# A nanobody against the helical face of ribosomal protein bL17

The target is bL17, a protein of the large ribosomal subunit in bacteria: MNHRKSYRKLGRRSDHRLAMMKNMTISLINAEQIETTVTRAKELRKFVERMITLGKKYNLANDDKAKAVHIYRQVFAFLRNEEATAKVCKEIAPRYTERNGGYTRIIKTDVRRGDSAELAIIELV

The starting binder is a 114-residue nanobody: QVQLVESGGGLVQAGGSLRLSCAASGSISRAFFMGWYRQAPGKQRELVAAILGRRLEFYADSVKGRFTLSRDNAKNTVYLQMNSLKPEDTAVYYCNVFGNKDYWGQGTQVTVSS

Modelled complex:
């Protein structure tokens, strides 16, 4: 069996998962509340809270324009979405100036029949 | 791959003007960041001016009011209009475009004589 075939399949699967997580992160930023599975919500929390932390650093670097630009580029490098980047840095992150972490909550809602997936709402606090 | 070629540098007397151009080999209409950095001898490269996204502009305090950044998407070109030049503006100026990758030009020398 060709070792490269295995790596290509795994890499493409990882790319699709990352793309899904980026899209879900954008959705949560825009809507501030989405429904998904508990497992996906826990994974999504990591990405969203990292973006909010960067947005806070962006606002703290306001007097150092080169640092602010660098941080803004970091957020965009992940989101690849101008509107979401602007919202997290300019609108969402300023809400959490007095808070260190814990920017989201996950609320279990239901268990789907047939697939056993636990459903949840993830939202900005 | 996007290649960037700067032009428009040169020698100018203090108070004069120059217009730098940065021609891209590919489309820059989707670039997230378009801007200019400069590096004087013995100093670190510093941000001069940038456009992030559609409307967010940054200018270094030392150039604000004197320099204007613009772009022409039809020509895939970014411009830096530099007015009221000072000897302190003497540096190599680098075009930088960030989109899917981070692209840098080769640099163009600007020398402002007193």
């Amino acid at each position: 069996m060709n070792h490269r075939k295995s790596y290509r399949k795994l890499g493409r699967r990882s790319d699709h998962r990352l793309a899904m997580m980026k899209n879900m992160t954008i959705s949560l930023i825009n809507a501030e509340q989405i429904e998904t599975t508990v497992t996906r919500a826990k994974e999504l929390r990591k990405f969203v809270e990292r973006m909010i932390t960067l947005g806070k650093k962006y606002n703290l670097a306001n007097d150092d324009k080169a640092k602010a630009v660098h941080i803004y580029r970091q957020v965009f490098a992940f989101l690849r979405n101008e509107e979401a980047t602007a919202k997290v840095c300019k609108e969402i992150a300023p809400r959490y100036t007095e808070r260190n972490g814990g920017y989201t909550r996950i609320i279990k809602t239901d268990v789907r029949r047939g697939d056993s997936a636990e459903l949840a709402i993830i939202e900005l606090v | 791959q996007v290649q960037l070629v700067e032009s428009g540098g040169g020698l100018v007397q203090a108070g004069g003007s120059l217009r730098l151009s940065c021609a891209a080999s590919g489309s820059i209409s989707r670039a997230f960041f378009m801007g200019w950095y400069r590096q004087a001898p013995g100093k670190q490269r510093e941000l001069v001016a940038a456009i992030l996204g559609r409307r967010l502009e940054f200018y270094a305090d030392s150039v604000k009011g004197r320099f204007t950044l613009s772009r022409d998407n039809a020509k895939n070109t970014v411009y830096l209009q530099m007015n009221s030049l000072k000897p302190e503006d003497t540096a190599v100026y680098y075009c930088n475009v960030f989109g899917n990758k981070d692209y840098w030009g080769q640099g163009t020398q600007v020398t402002v004589s007193s």

The site is mostly helical. Target V69, Y72 and F76 form a hydrophobic patch, accompanied by basic K65, R73, R80 and K90 and acidic E82 and E83. Numbering is sequential along each chain, not by an antibody scheme. All structures and binding changes here are computed predictions, not measurements.

Initially, binder F32 and F33 in CDR1, L52, L56 and F58 in CDR2, and F98 in CDR3 cover the patch. Binder N96 and D102 engage target R73, while binder R54 and D61 form salt bridges with target E83 and K65, respectively.

## The hydrophobic patch and its acidic edge

The binder is altered by F32→V, F33→S, R54→K and F98→K, and its predicted grip loosens. Three rings that lay against target R73 and its hydrophobic neighbours disappear, and a lysine is introduced where it could repel that arginine. Either might hurt, but the variant cannot be placed reliably, so its contacts are unknown.

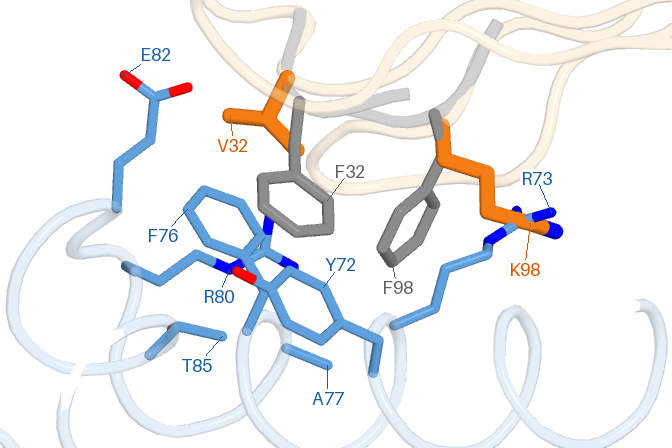
F32→V and F98→K are overlaid on the earlier pose, with old side chains gray, new ones orange, and target Y72, R73, F76, A77, R80, E82 and T85 blue. Here and below, any dashes link polar atoms that lie close in one sampled model; the text follows the consensus of the predictions, so the two can differ.

For R54→G with N96→S, the computed effect on binding is unfavorable. Binder R54 held target E83 by charge and E82 through a backbone hydrogen bond, while N96 bonded to target R73. No dependable pose emerges, though glycine cannot keep the salt bridge and serine may be too short for the arginine. The starting design stays.

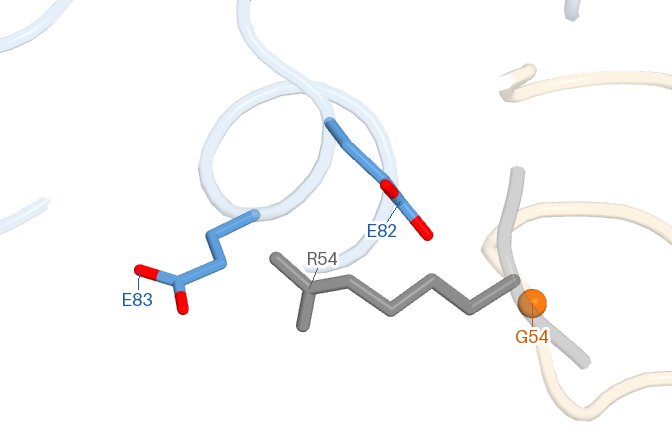
R54→G is shown beside target E82 and E83.

With F58→L and F98→Y applied, predicted binding is enhanced, and both are carried forward. Binder L58 only grazes target K65 and V69, where the ring packed, and Y98 keeps target R73 but leaves F76 and A77. In the binder's framework, L47 moves from target V69 to K65, and K64 no longer sits near that lysine. Reduced repulsion may contribute, but neither substitution can be credited alone.

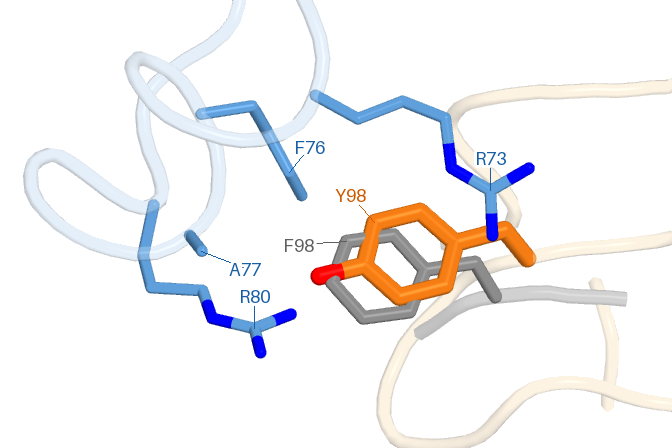
F98→Y is shown with target R73, F76, A77 and R80.

Relative to the best design so far, F32→V with L56→I makes a better predicted binder, and the pair is kept. The valine retains target Y72 and F76 while withdrawing from E82. The isoleucine adds target K90 to its contact with Y72, and binder Y98 regains target F76. The compact, branched side chains may simply fit this surface more comfortably.

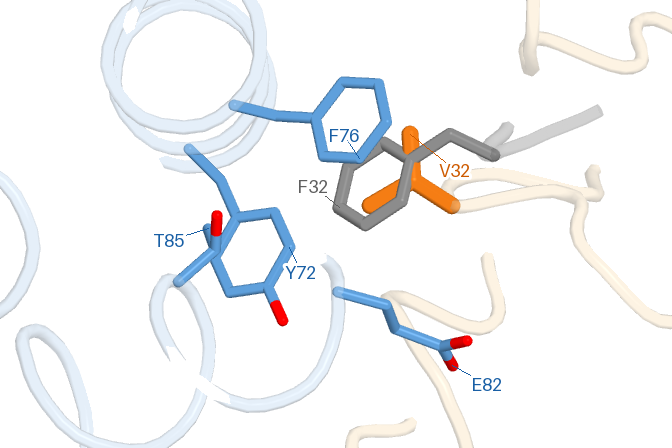
F32→V is shown among target Y72, F76, E82 and T85.

## The charged contacts

With R54→K, the modelled binder holds the target about as firmly, so arginine stays. The salt bridge to target E83 and backbone hydrogen bond to E82 give way to glancing contacts. Those interactions seem to add little here, as often happens when exposed charges can be satisfied by water.

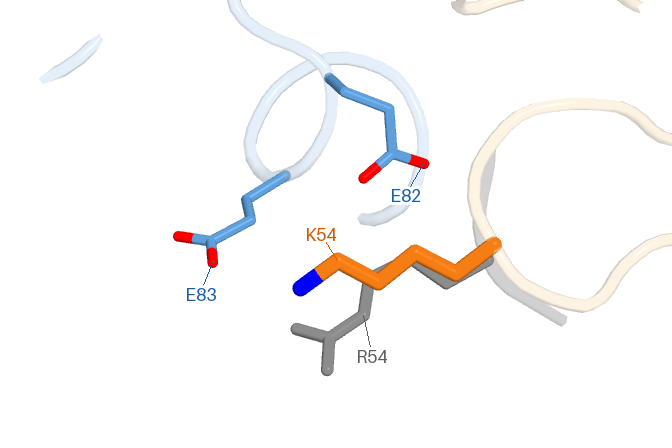
R54→K is shown next to target E82 and E83.

Swapped into the best design so far, R30→Y and Y59→R impair predicted binding. Binder position 30 loses its faint contact with target E82, while position 59 brushes target K65 before and after. Removing a positive charge near an acid and adding one near a lysine could both cost something, even though binder L58 now packs against target K65.

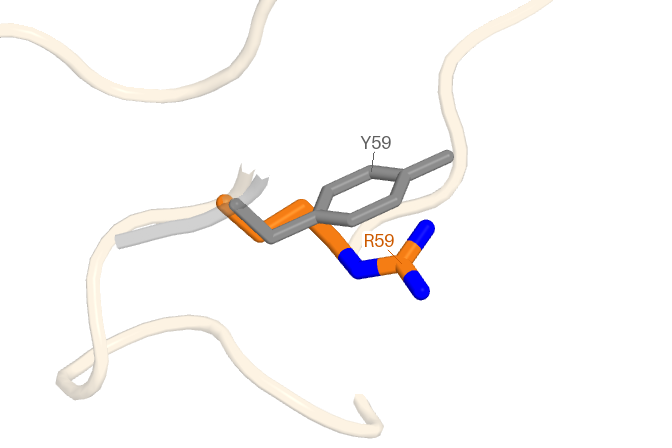
Y59→R is shown with no target residue close enough to draw.

The substitutions S29→H, N96→P and D102→W greatly loosen the predicted grip. Binder S29 hardly reached target E82, but N96 and D102 gave target R73 a hydrogen bond and a salt bridge. Losing both partners is a plausible cause, and proline may also distort the base of CDR3. There is no trustworthy pose to distinguish these explanations.

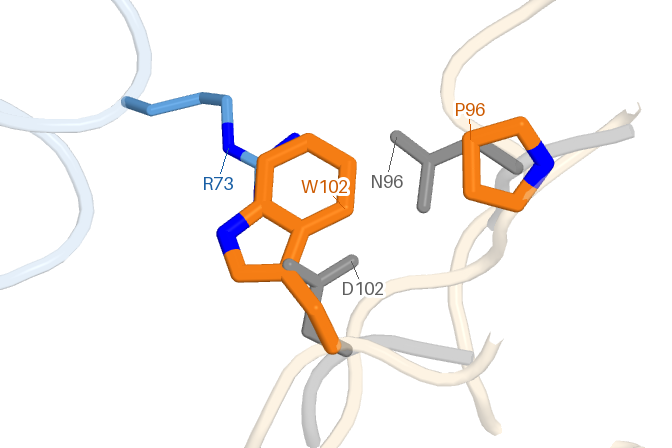
D102→W and N96→P are overlaid on the earlier pose beside target R73.

The computed effect of F33→T is favorable, and threonine is carried forward. The phenylalanine lay against target V69 and R73; threonine still meets the valine and hydrogen-bonds to the arginine. A small side chain with both a methyl and a hydroxyl seems well suited to this boundary. The gain comes despite binder Y98, G99 and D102 losing their respective interactions with target F76, R80 and R73.

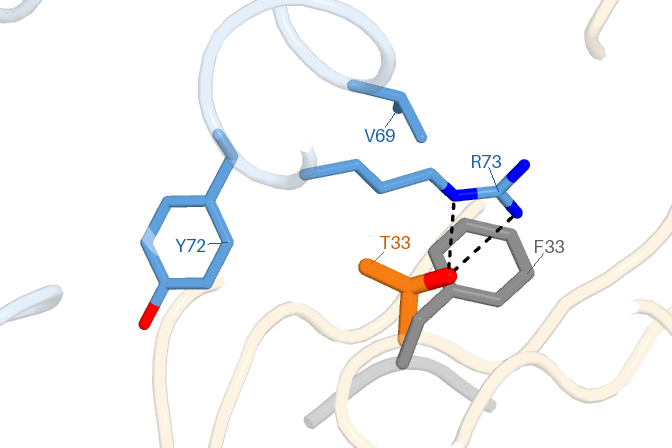
F33→T is shown with target V69, Y72 and R73.

## CDR2 and its neighbours

With L58→I applied, binding is expected to be reduced. Both side chains rest against target K65, so the contacts do not explain the difference. Leucine stays.

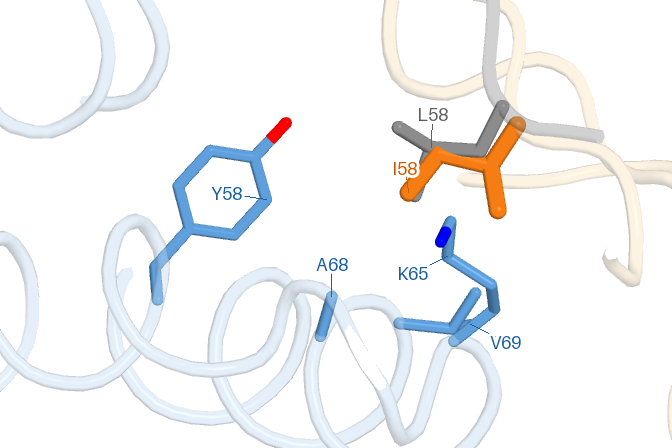
Binder L58→I is shown with target Y58, K65, A68 and V69.

Against the best design so far, R54→K, R55→T, E57→I and D102→E give a better predicted binder, and all four are kept. Binder K54 preserves the salt bridge to target E83 and adds a backbone hydrogen bond to E82. T55 bonds to target K90, where the arginine had no stable partner, and position 57 remains out of contact. The longer E102 restores the salt bridge to target R73. Better pairing with these basic residues probably helps, although the individual contributions are unresolved.

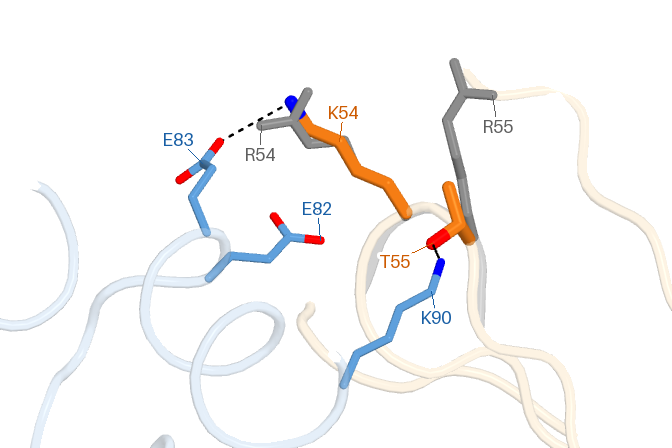
R54→K and R55→T are shown with target E82, E83 and K90.

With L52→F, G53→D, I56→L and L58→I, the modelled binder holds the target far less firmly and has no reliable placement. Binder L52 nestled among target Y58, V69 and Y72, where a ring may be too bulky, and I56 lay against target Y72 and K90. The new aspartate could also repel target E82, and L58→I was already unfavorable alone.

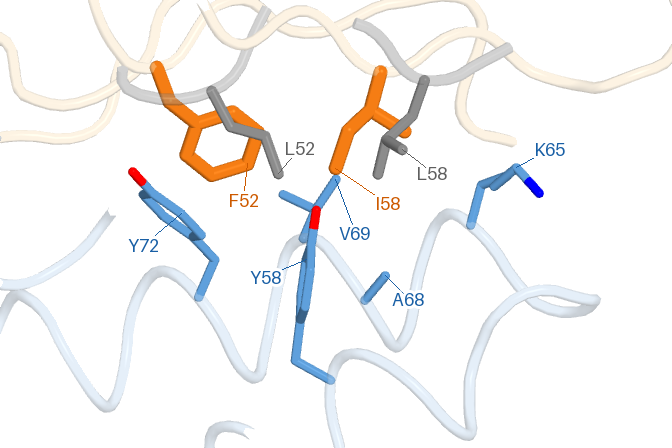
L52→F and L58→I are shown with target Y58, K65, A68, V69 and Y72.

Introduced together, L52→F, Y59→N and Y98→W severely impair predicted binding. Binder Y59 only skimmed target K65, while Y98 lay against target R73; the new contacts are uncertain. Phenylalanine at 52 is shared with the previous variant, which strengthens the suspicion of crowding without isolating it.

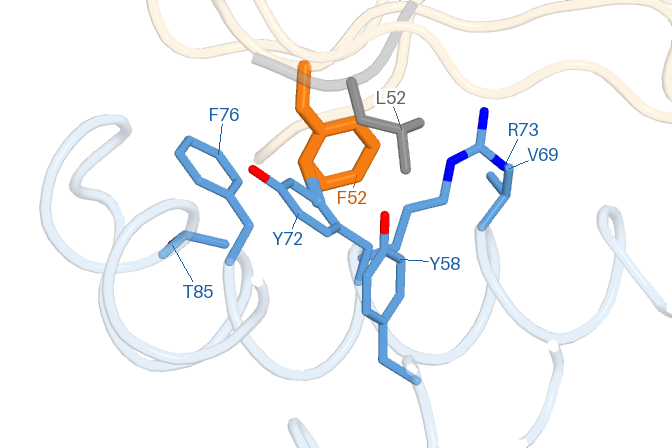
L52→F is shown amid target Y58, V69, Y72, R73, F76 and T85.

## Around target R73 and R80

The binder is altered by T33→A, K54→N, N96→W and N100→F, and its predicted grip becomes much weaker. Binder positions 33 and 96 both stop hydrogen-bonding to target R73, and position 54 gives up its bonds to target E82 and E83. The tryptophan does pack against target V69 and R73, while position 100 still scarcely reaches R80. Added hydrophobic bulk apparently cannot replace the polar network.

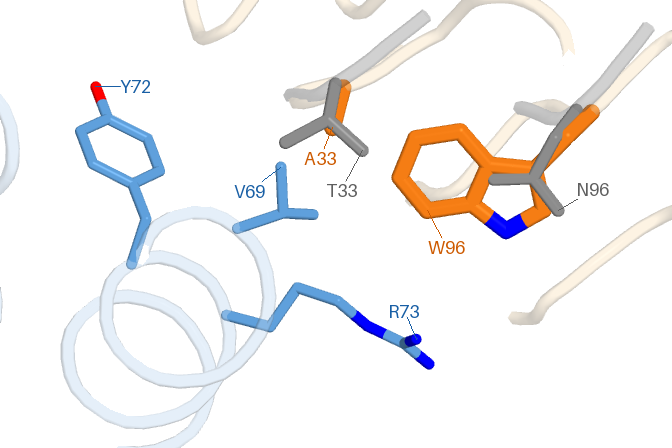
N96→W and T33→A are shown with target V69, Y72 and R73.

For N100→E, the computed effect is essentially neutral, and it is not adopted. Glutamate might have paired with target R80, but it only brushes it, as asparagine did. Binder T33 gains some packing against target R73 without evident benefit.

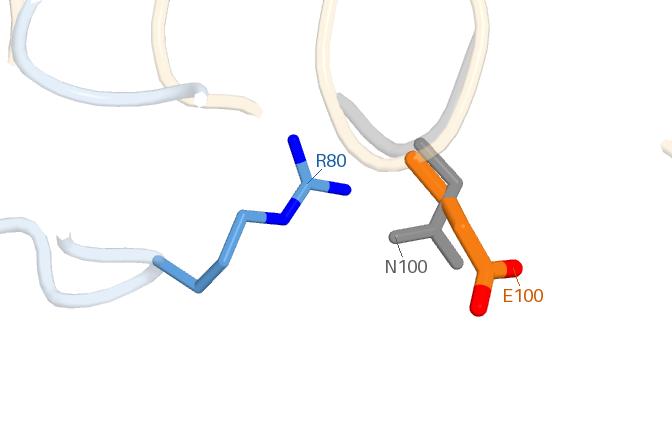
N100→E is shown near target R80.

## Around target Y72 and K90

With V32→F, L52→Q and E102→P applied, predicted binding is sharply reduced, and the pose shifts. Binder position 52 leaves target Y58, V69 and Y72 for F76, position 32 loses target F76 and E82, and proline cannot bridge to R73. CDR2 also lets go of target E83 and K90. New contacts from binder R30, A31 and A50 evidently do not compensate.

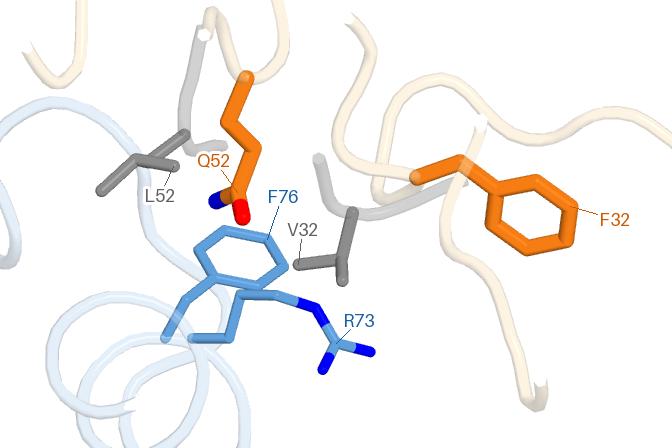
L52→Q and V32→F are shown with target R73 and F76, with the old binder overlaid on the new pose.

Compared with the best design so far, I56→M makes a poorer predicted binder. Methionine touches the same target residues, Y72 and K90, but binder T55 loses its hydrogen bond to that lysine. The longer, more flexible side chain may hold this corner less precisely.

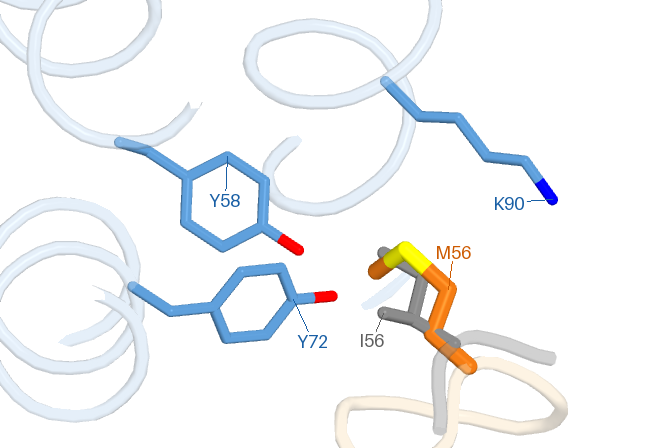
I56→M is shown with target Y58, Y72 and K90.

With L52→K, I56→A, Y59→N and G99→Q, the binder is predicted to hold much less firmly, with no convincing pose. Lysine brings a charge to the hydrophobic seat of binder L52, and alanine removes most of the side chain that met target Y72 and K90. These seem the likeliest causes, though binder G99 also had a backbone hydrogen bond to target R80 to lose.

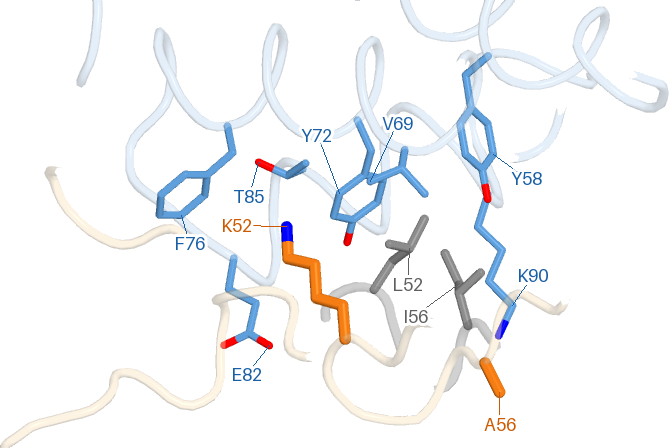
L52→K and I56→A are overlaid on the earlier pose with target Y58, V69, Y72, F76, E82, T85 and K90.

Swapped into the best design so far, L52→D and Y59→I strongly impair predicted binding. The placement is again uncertain, but burying a carboxylate against target Y58, V69 and Y72 should be costly. Binder Y59 had only a marginal contact with target K65, although its replacement may contribute.

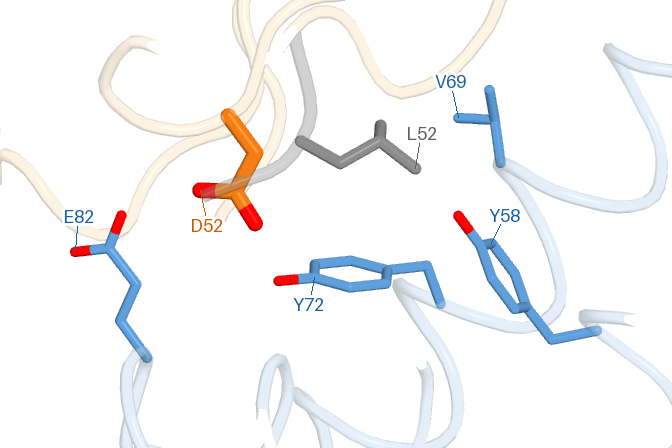
L52→D is overlaid on the earlier pose with target Y58, V69, Y72 and E82.

## The tips of CDR2 and CDR3

The binder takes T55→H, G99→L and N100→E, and its predicted grip tightens, so all three are kept. None of the new residues makes a lasting target contact, and the hydrogen bonds from positions 55 and 99 to target K90 and R80 disappear. Instead, binder T33, K54 and I56 gain packing against target V69, E82 and A86, respectively. The benefit may therefore be indirect, through how the loops settle.

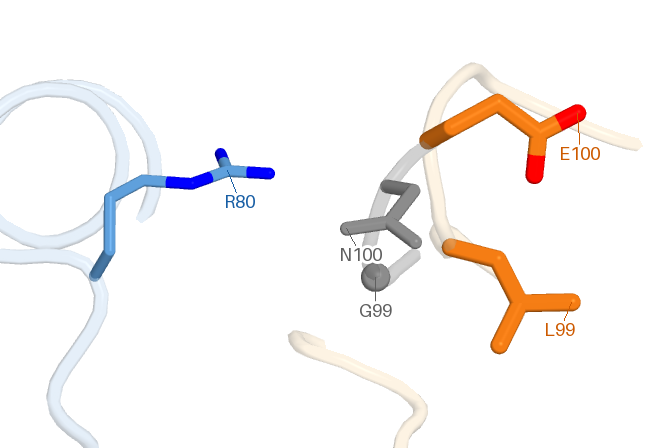
G99→L and N100→E are shown with target R80.

## The whole interface

That variant is the best design overall, with a confidently modelled interface and predicted binding far better than at the start.

Its sequence is: QVQLVESGGGLVQAGGSLRLSCAASGSISRAVTMGWYRQAPGKQRELVAAILGKHIILYADSVKGRFTLSRDNAKNTVYLQMNSLKPEDTAVYYCNVYLEKEYWGQGTQVTVSS

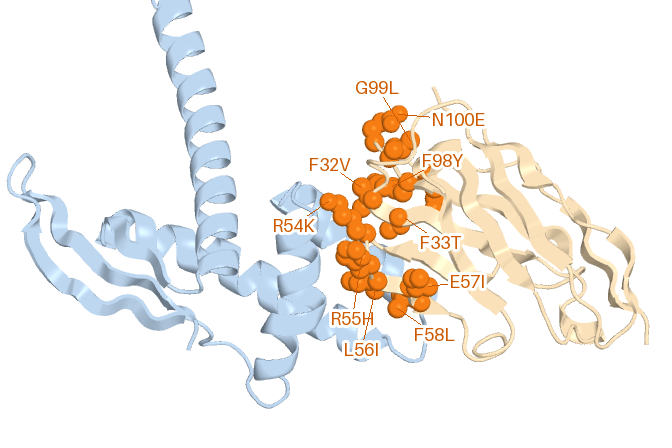
The final complex is shown with the target pale blue, the binder pale orange, and side chains that differ from the start as orange spheres.

The predictions favor modest aliphatic side chains on and around the hydrophobic patch: binder V32 against target Y72 and F76, L52 among target Y58, V69 and Y72, and I56 against target A86 and K90. Single substitutions support isoleucine over methionine at binder position 56 and leucine over isoleucine at 58.

Around target R73, they favor polar partners: hydrogen bonds from binder T33 and N96 and a salt bridge from E102, with the Y98 ring alongside. At the edges, lysine or arginine at binder position 54 faces target E82 and E83, while framework L47 and D61 hold target K65.

They disfavor stripping target R73 of its polar partners and putting aromatic, polar or charged residues at binder position 52. Every variant that replaces L52 fares far worse, though always alongside other substitutions. On this surface, the predictions seem to reward close fit and matched polarity more than added bulk.